Client: The target is glutathione peroxidase from Oligoflexus: MKNLVLALTLMLSSASGLSSEKFHALKYTSIQGKEQSLSAWQGKVLLVVNTASECGYTSQYEGLEKLHKKYQAKGFTVIGFPSPSFDQELKTDKEVAEFCKLRYGVTFPLAKRVSVKGKDIDPVFDYLTRNAPEKGAVKWNFEKFLVDRKGRVVGRYPSSVKPEELATAIEKQLQ

The starting minibinder is: VEETEEEKLQRLNARYDRAQKQQMKRYKKGLKDPAYRKKHKLNMSEETIEEMIKDLEEQLEKLNQ

Backbone model:
Amino acid sequence: MKNLVLALTLMLSSASGLSSEKFHALKYTSIQGKEQSLSAWQGKVLLVVNTASECGYTSQYEGLEKLHKKYQAKGFTVIGFPSPSFDQELKTDKEVAEFCKLRYGVTFPLAKRVSVKGKDIDPVFDYLTRNAPEKGAVKWNFEKFLVDRKGRVVGRYPSSVKPEELATAIEKQLQ
Amino acid sequence: VEETEEEKLQRLNARYDRAQKQQMKRYKKGLKDPAYRKKHKLNMSEETIEEMIKDLEEQLEKLNQ
Repeated sequence: MKNLVLALTLMLSSASGLSSEKFHALKYTSIQGKEQSLSAWQGKVLLVVNTASECGYTSQYEGLEKLHKKYQAKGFTVIGFPSPSFDQELKTDKEVAEFCKLRYGVTFPLAKRVSVKGKDIDPVFDYLTRNAPEKGAVKWNFEKFLVDRKGRVVGRYPSSVKPEELATAIEKQLQ
Repeated sequence: VEETEEEKLQRLNARYDRAQKQQMKRYKKGLKDPAYRKKHKLNMSEETIEEMIKDLEEQLEKLNQ
């Protein structure tokens, strides 16, 4: 009986990283229509952001692109999730992709348009909002979720926090 | 007849310009009226609203260049 209890304890200990494995098992569809697994980002630091093209915060695309370019070589990526959930997004994925490219020169990955709240919430955002330090539904466009190399949600930042303010937090995770 | 990339950008900029002018009007009203802020879901501080107005003015100036 003592040996069986010890074996069970070891098995439970080895499952301690379960939440990070769940993140990297998630998938999203790119804005080009390709299915993408988040397992491709294992070992990288991510900033996951719900976005919109006609929001008062839409100029944050510029700062997000600067962060992406600054830290990409060190294993960092921004991933944008365009969303009509707050009624400020263009109607089609094609329009969103064209806007981001032409207006802001966005080079970081974009998902297709998804819901980020309610019963039709995208699985990635369902996970992020359940596992972030501050739990609960996103409240507006341009909320940011910082995910470490193991898939743990280590930071959540409201819309009013500009991308430029996140450099120190990103650098901490890249160490 | 398919739009050129230049025509697409002009159309998208015009739509963006209209949307951002609407947002600036909302923010200016919300700056001086707490009841308006609540009714129109402006859940940020007055300081943040002032920053957003400034950012929008800068963005709209870029579009006129």

Consultant: Every structure and effect here is computed, with no experimental confirmation.

Client: With Q59V in the binder, is binding to the target tightened or loosened?

Consultant: Seemingly neither, in the prediction. Q59, on the binder's third helix, rests against target S59 and hydrogen-bonds to target R103 and Y104. Valine cannot make those bonds and only grazes S59. New contacts may compensate: binder N13 and Y16 engage R103, and binder Q23 bonds to target Q88. The starting design remains the parent, our best so far.

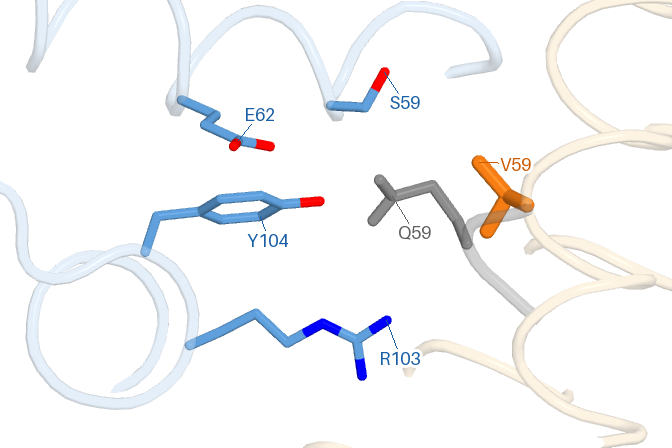
Q59V near target S59, E62, R103 and Y104, with the old side chain gray, the new one orange and target residues blue. In every panel, a dashed line is a polar contact in that particular model; a bond that most other predictions lack is treated as absent in the text.

Client: Evaluate M44E: better binder, worse binder, or equivalent?

Consultant: A better binder, as modelled. M44, in a binder loop, hardly reaches target Y57. Glutamate both lies against that tyrosine and hydrogen-bonds to it, which plausibly anchors the loop. Binder N13 and Y16 also gain contacts around target R103, although others go, including the salt bridge from binder K62 to target E62. This candidate becomes the parent.

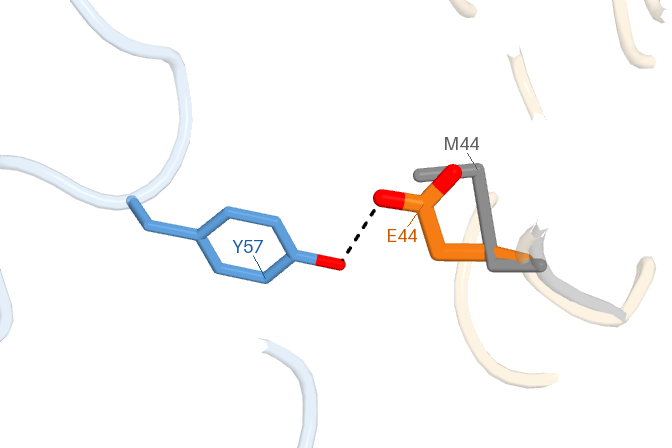
M44E beside target Y57.

Client: Choose one label for N43Q: beneficial, detrimental, or neutral.

Consultant: Predicted to be severely detrimental, with no reliable bound arrangement. Loop residue N43 has no lasting hold on the target, so contacts don't explain this. Asparagine often supports turns and may help position neighboring E44, but that is conjecture. We keep N43.

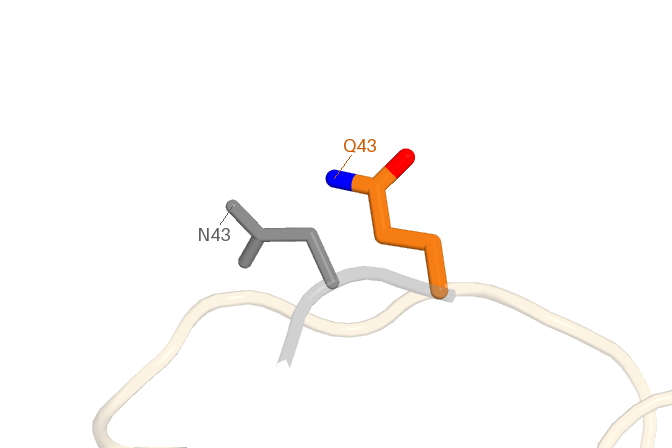
N43Q laid onto the parent's pose, with no target residue close enough to draw.

Client: Is M52L likely to make the binder stickier toward the target?

Consultant: No, it is predicted to be far less sticky. M52, on the third helix, lies across target G56 and Y57, and with leucine the binder finds no convincing placement. In this parent, the fit may depend on methionine's longer, unbranched chain. The parent stays.

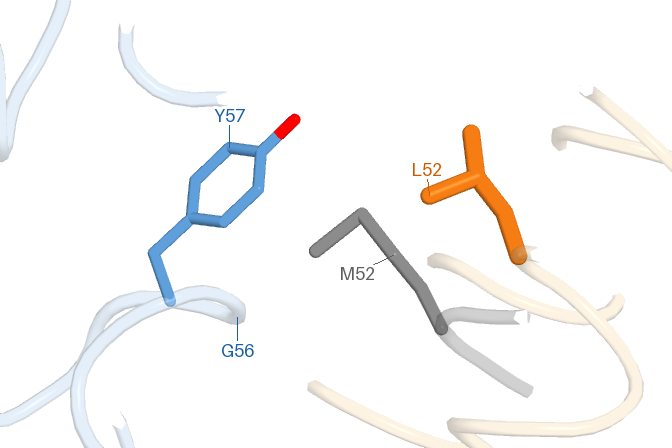
M52L laid onto the parent's pose, near target G56 and Y57.

Client: Do A14K, Q23N and L63V together tighten or loosen binding?

Consultant: They loosen it greatly, going by the prediction, and leave the docking uncertain. On the parent's first helix, A14 makes no consistent contact and Q23 sits against target G56. L63, on the third helix, just brushes target R103. Shortening Q23 could remove useful reach, but this candidate cannot separate the substitutions. None is kept.

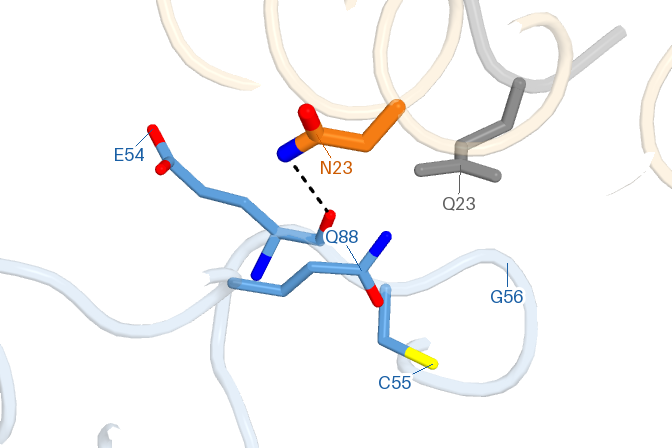
Q23N near target E54, C55, G56 and Q88.

Client: How does Q20M compare: better, worse, or equivalent?

Consultant: Better, by the computation. Q20, on the first helix, hydrogen-bonds to the backbone of target C55. Methionine gives up that bond and nestles against E54 and C55, while binder Q59 loses a bond to target S59. A polar group must shed water to bind, so a flexible nonpolar chain may cover this target loop at less cost. M20 joins the parent.

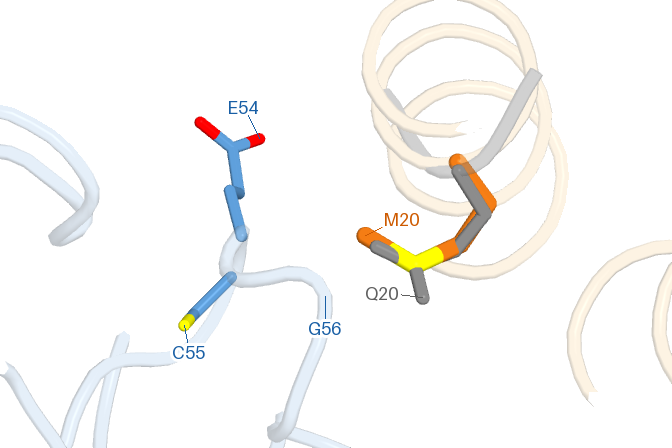
Q20M beside target E54, C55 and G56.

Client: What label fits Q23N on its own?

Consultant: Strongly detrimental, in the prediction, with no dependable complex. In this parent, Q23 hydrogen-bonds to the backbone of target E54 while leaning on G56. Asparagine offers the same amide on a chain one carbon shorter and is less comfortable in a helix, so either reach or helix stability could suffer. Q23 stays.

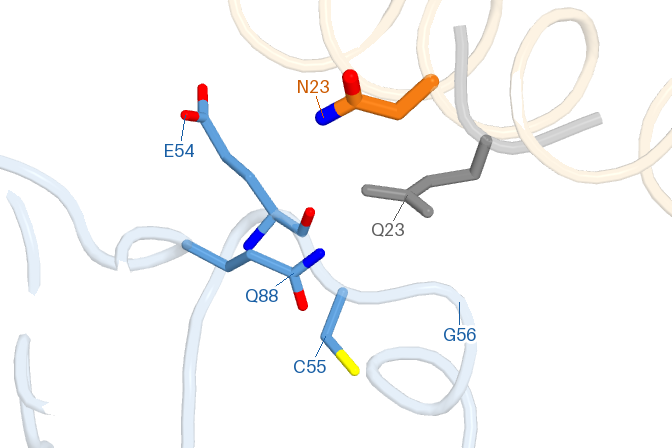
Q23N laid onto the parent's pose, near target E54, C55, G56 and Q88.

Client: Would R26H make the binder stickier?

Consultant: No, predicted binding is about unchanged. R26, on the first helix, only skims target Q88, and histidine makes no regular contact. Binder M20 slips off target C55 and Q23 loses its bond to the E54 backbone, with little apparent cost. The parent keeps R26.

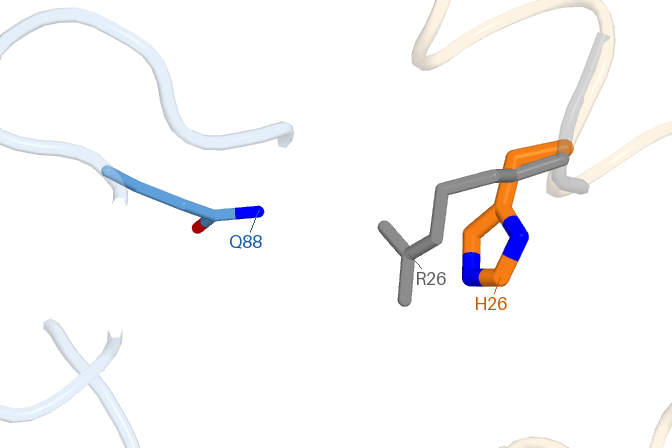
R26H near target Q88.

Client: With R11A, is binding tightened or loosened?

Consultant: Sharply loosened, by the look of the prediction, which no longer settles on a bound position. R11, on the first helix, has only a glancing contact with target E98, too little to explain such a drop. Its positive charge may matter near that acidic side chain even without close contact. R11 is retained.

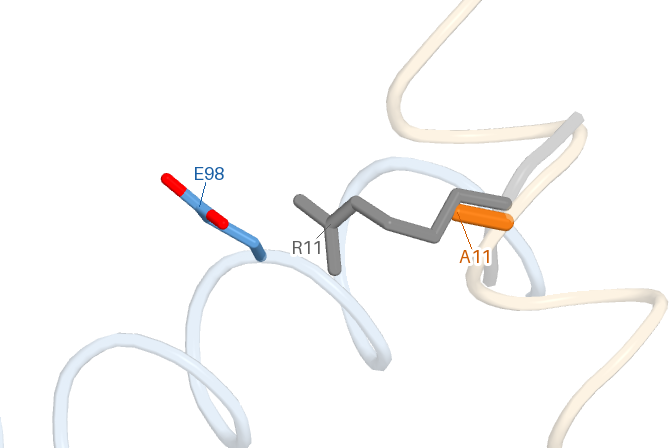
R11A near target E98.

Client: Evaluate L12I against the parent.

Consultant: A better binder, as predicted. L12, on the first helix, meets E98 and L102 on a target helix. Isoleucine keeps both and also touches F99, while binder R15 gains a salt bridge to target E95. The two residues are the same size, so the benefit probably comes from shape, with the earlier branch suiting this largely nonpolar patch. I12 is carried forward.

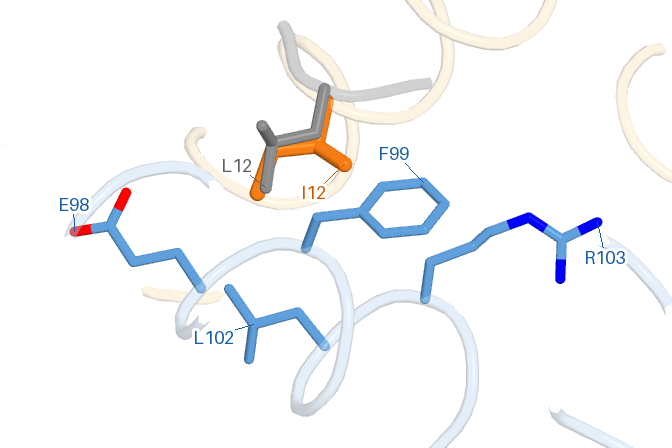
L12I among target E98, F99, L102 and R103.

Client: Is R26L beneficial, detrimental, or neutral?

Consultant: Detrimental, as computed. R26 now lightly brushes target Q88 and W140, and leucine holds neither. Binder Q23 loses its E54 backbone bond and its contact with C55, though binder Q59 settles against target S59. That bond also disappears with the tolerated R26H, so it is an incomplete explanation. This edge position may simply prefer a polar residue. The parent stands.

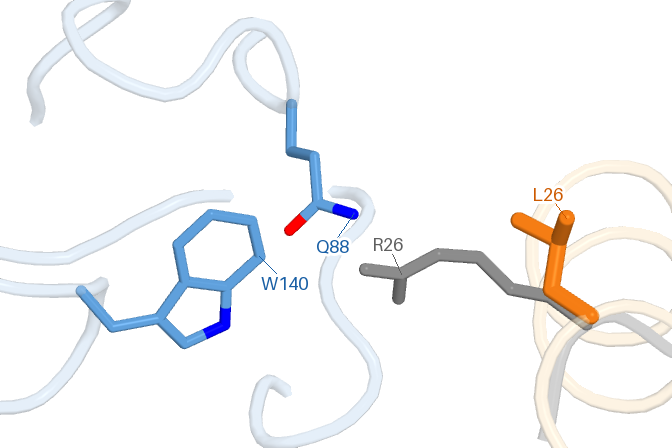
R26L near target Q88 and W140.

Client: Is K32A likely to make it stickier?

Consultant: No, the prediction is essentially unchanged. Neither lysine nor alanine at this first-helix position engages the target. Binder Y27 leaves target G56 and binder Q59 loses its bond to target Y104, which suggests those contacts are dispensable. We keep K32.

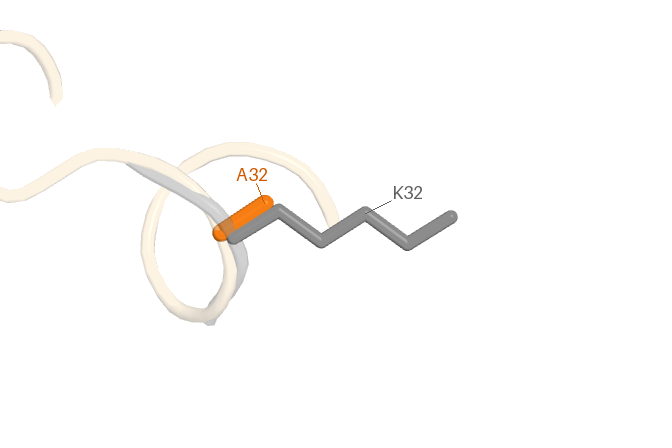
K32A, with no target residue close enough to draw.

Client: Do Y16M, Q23H and M52K together tighten or loosen binding?

Consultant: They are predicted to loosen it drastically, leaving no trustworthy pose. Binder Y16 fits among target T58, F99, R103 and Y104 and hydrogen-bonds to Y104, whereas methionine has neither its ring nor its hydroxyl. Histidine changes the shape with which Q23 meets target E54, C55 and G56. Lysine brings a charge to where M52 covers target G56 and Y57. Any of these could be responsible, and none is kept.

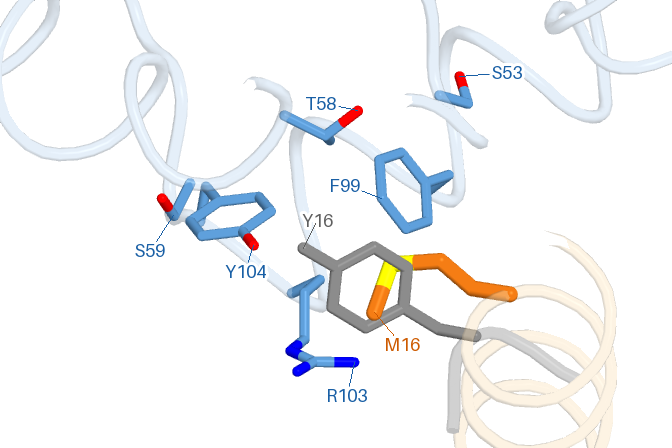
Y16M among target S53, T58, S59, F99, R103 and Y104.

Client: Evaluate E5D, M24L and Q59V as a set.

Consultant: The model favors this as a better binder. Early in the first helix, D5 sits against target L102, which E5 scarcely reaches. Position 24 stays off the interface with either residue. V59 gives up glutamine's bond to target Y104 and only grazes S59. Meanwhile, binder L56 arrives at target G56 as Y27 leaves it. Q59V alone is neutral in the starting design, and no single substitution can take the credit here. All three enter the parent.

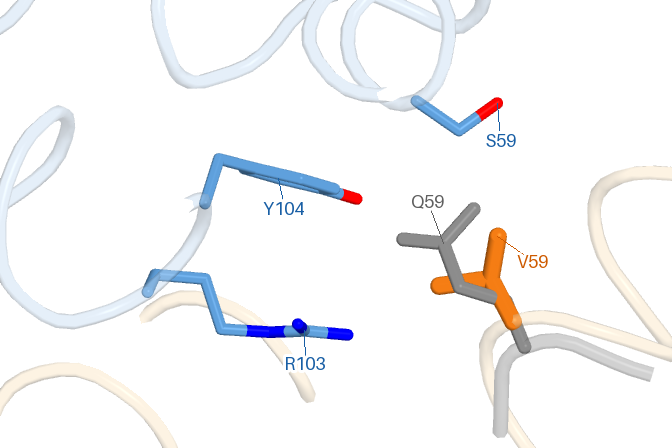
Q59V near target S59, R103 and Y104.

Client: Choose one label for M20Q, K25A and M52L combined.

Consultant: Heavily detrimental, in the prediction, with no credible docking. M20Q undoes an earlier gain by removing the methionine against target E54. M52L alters the side chain over target G56 and Y57, while K25, on the first helix, has no stable target contact. The substitutions at 20 and 52 are the natural suspects, but their shares are unknown. The parent is unchanged.

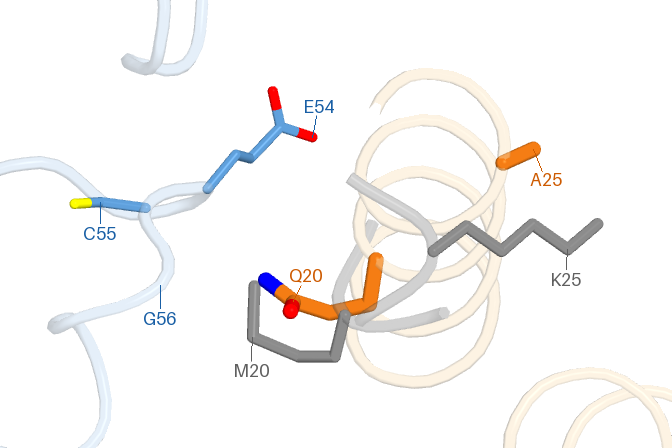
M20Q and K25A, with target E54, C55 and G56.

Client: Is Q23N likely to make the present parent stickier?

Consultant: No, it is predicted to be less sticky, although this time the complex holds together. Asparagine keeps the bond to target E54's backbone and the contact with G56, and adds a bond to Q88, but it no longer touches C55. The shorter residue can evidently make the backbone bond, so glutamine's advantage may lie in its overall fit or helix preference. Q23 stays.

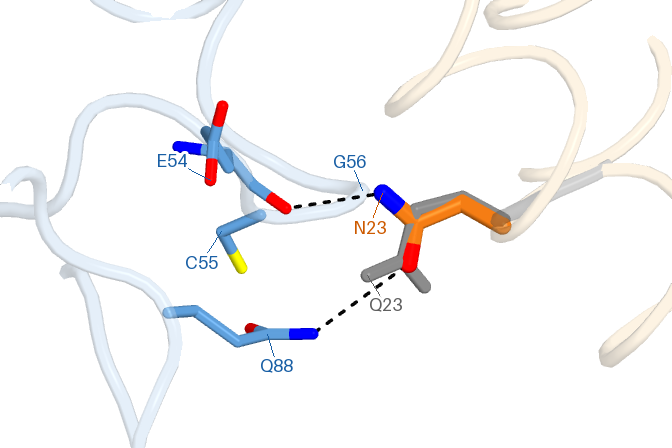
Q23N beside target E54, C55, G56 and Q88.

Client: With D5L, I12L and N13S, is binding tightened or loosened?

Consultant: Loosened, as modelled. L5 loses D5's contact with target L102, and S13 loses N13's faint touch on R103. L12 retains E98 but lets go of F99 and L102. The salt bridges from binder R11 to target E98 and binder R15 to target E95 also vanish. This agrees with the earlier preference for isoleucine at 12, though the other substitutions may contribute. None is adopted.

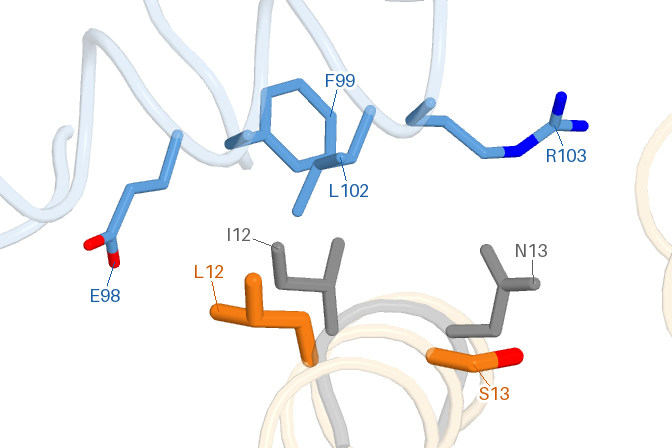
I12L and N13S near target E98, F99, L102 and R103.

Client: Evaluate M52L alone on this parent: better, worse, or equivalent?

Consultant: Equivalent, in the prediction. Leucine stays against target Y57 but loses G56. The same substitution is very damaging in an earlier parent, so its effect depends on the surroundings. Perhaps binder L56, which meets G56 in this parent, makes methionine's reach less important. We keep M52.

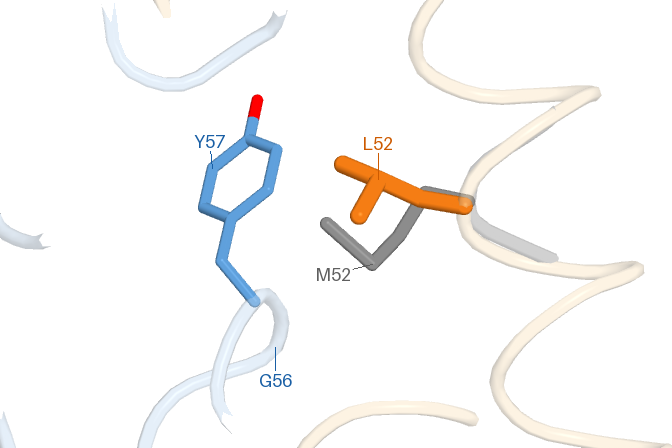
M52L beside target G56 and Y57.

Client: Which design comes out best overall?

Consultant: The one carrying E5D, L12I, Q20M, M24L, M44E and Q59V. It has a confidently modelled interface and is predicted to bind far better than the start. Its sequence is: VEETDEEKLQRINARYDRAMKQQLKRYKKGLKDPAYRKKHKLNESEETIEEMIKDLEEVLEKLNQ

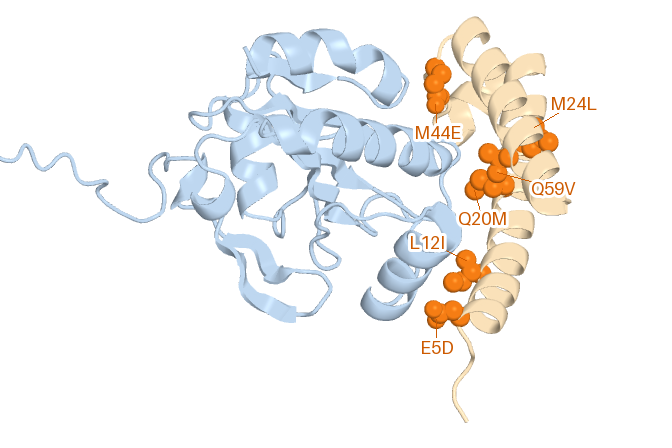
The final complex, with the target pale blue, the binder pale orange and side chains that differ from the start as orange spheres.

Client: What does this target want from a binder?

Consultant: Against the target helix bearing E98, F99 and L102, the predictions favor close nonpolar packing bordered by positive charge. Isoleucine suits binder position 12, supported by L9 and D5 against L102. Binder K8 and R11 pair with target E98, and R15 with E54 and E95. Binder Y16 supplies a ring and a hydrogen bond by target Y104, though it is never varied alone.

Along the target stretch from E54 to Y57, they favor methionine at binder position 20, glutamine at 23, and glutamate at 44 to bond with Y57. Position 52 covers Y57 with a nonpolar chain, methionine being the safer choice across parents. Binder L56 adds contact with G56, and acidic E51 and D55 pair with target K162.

The predictions argue against shortening Q23, removing R11's side chain, placing leucine at 26 or lengthening N43, even though some of these residues hardly meet the target. Positions 32 and 59 look more forgiving, and a hydrogen bond from 59 appears optional.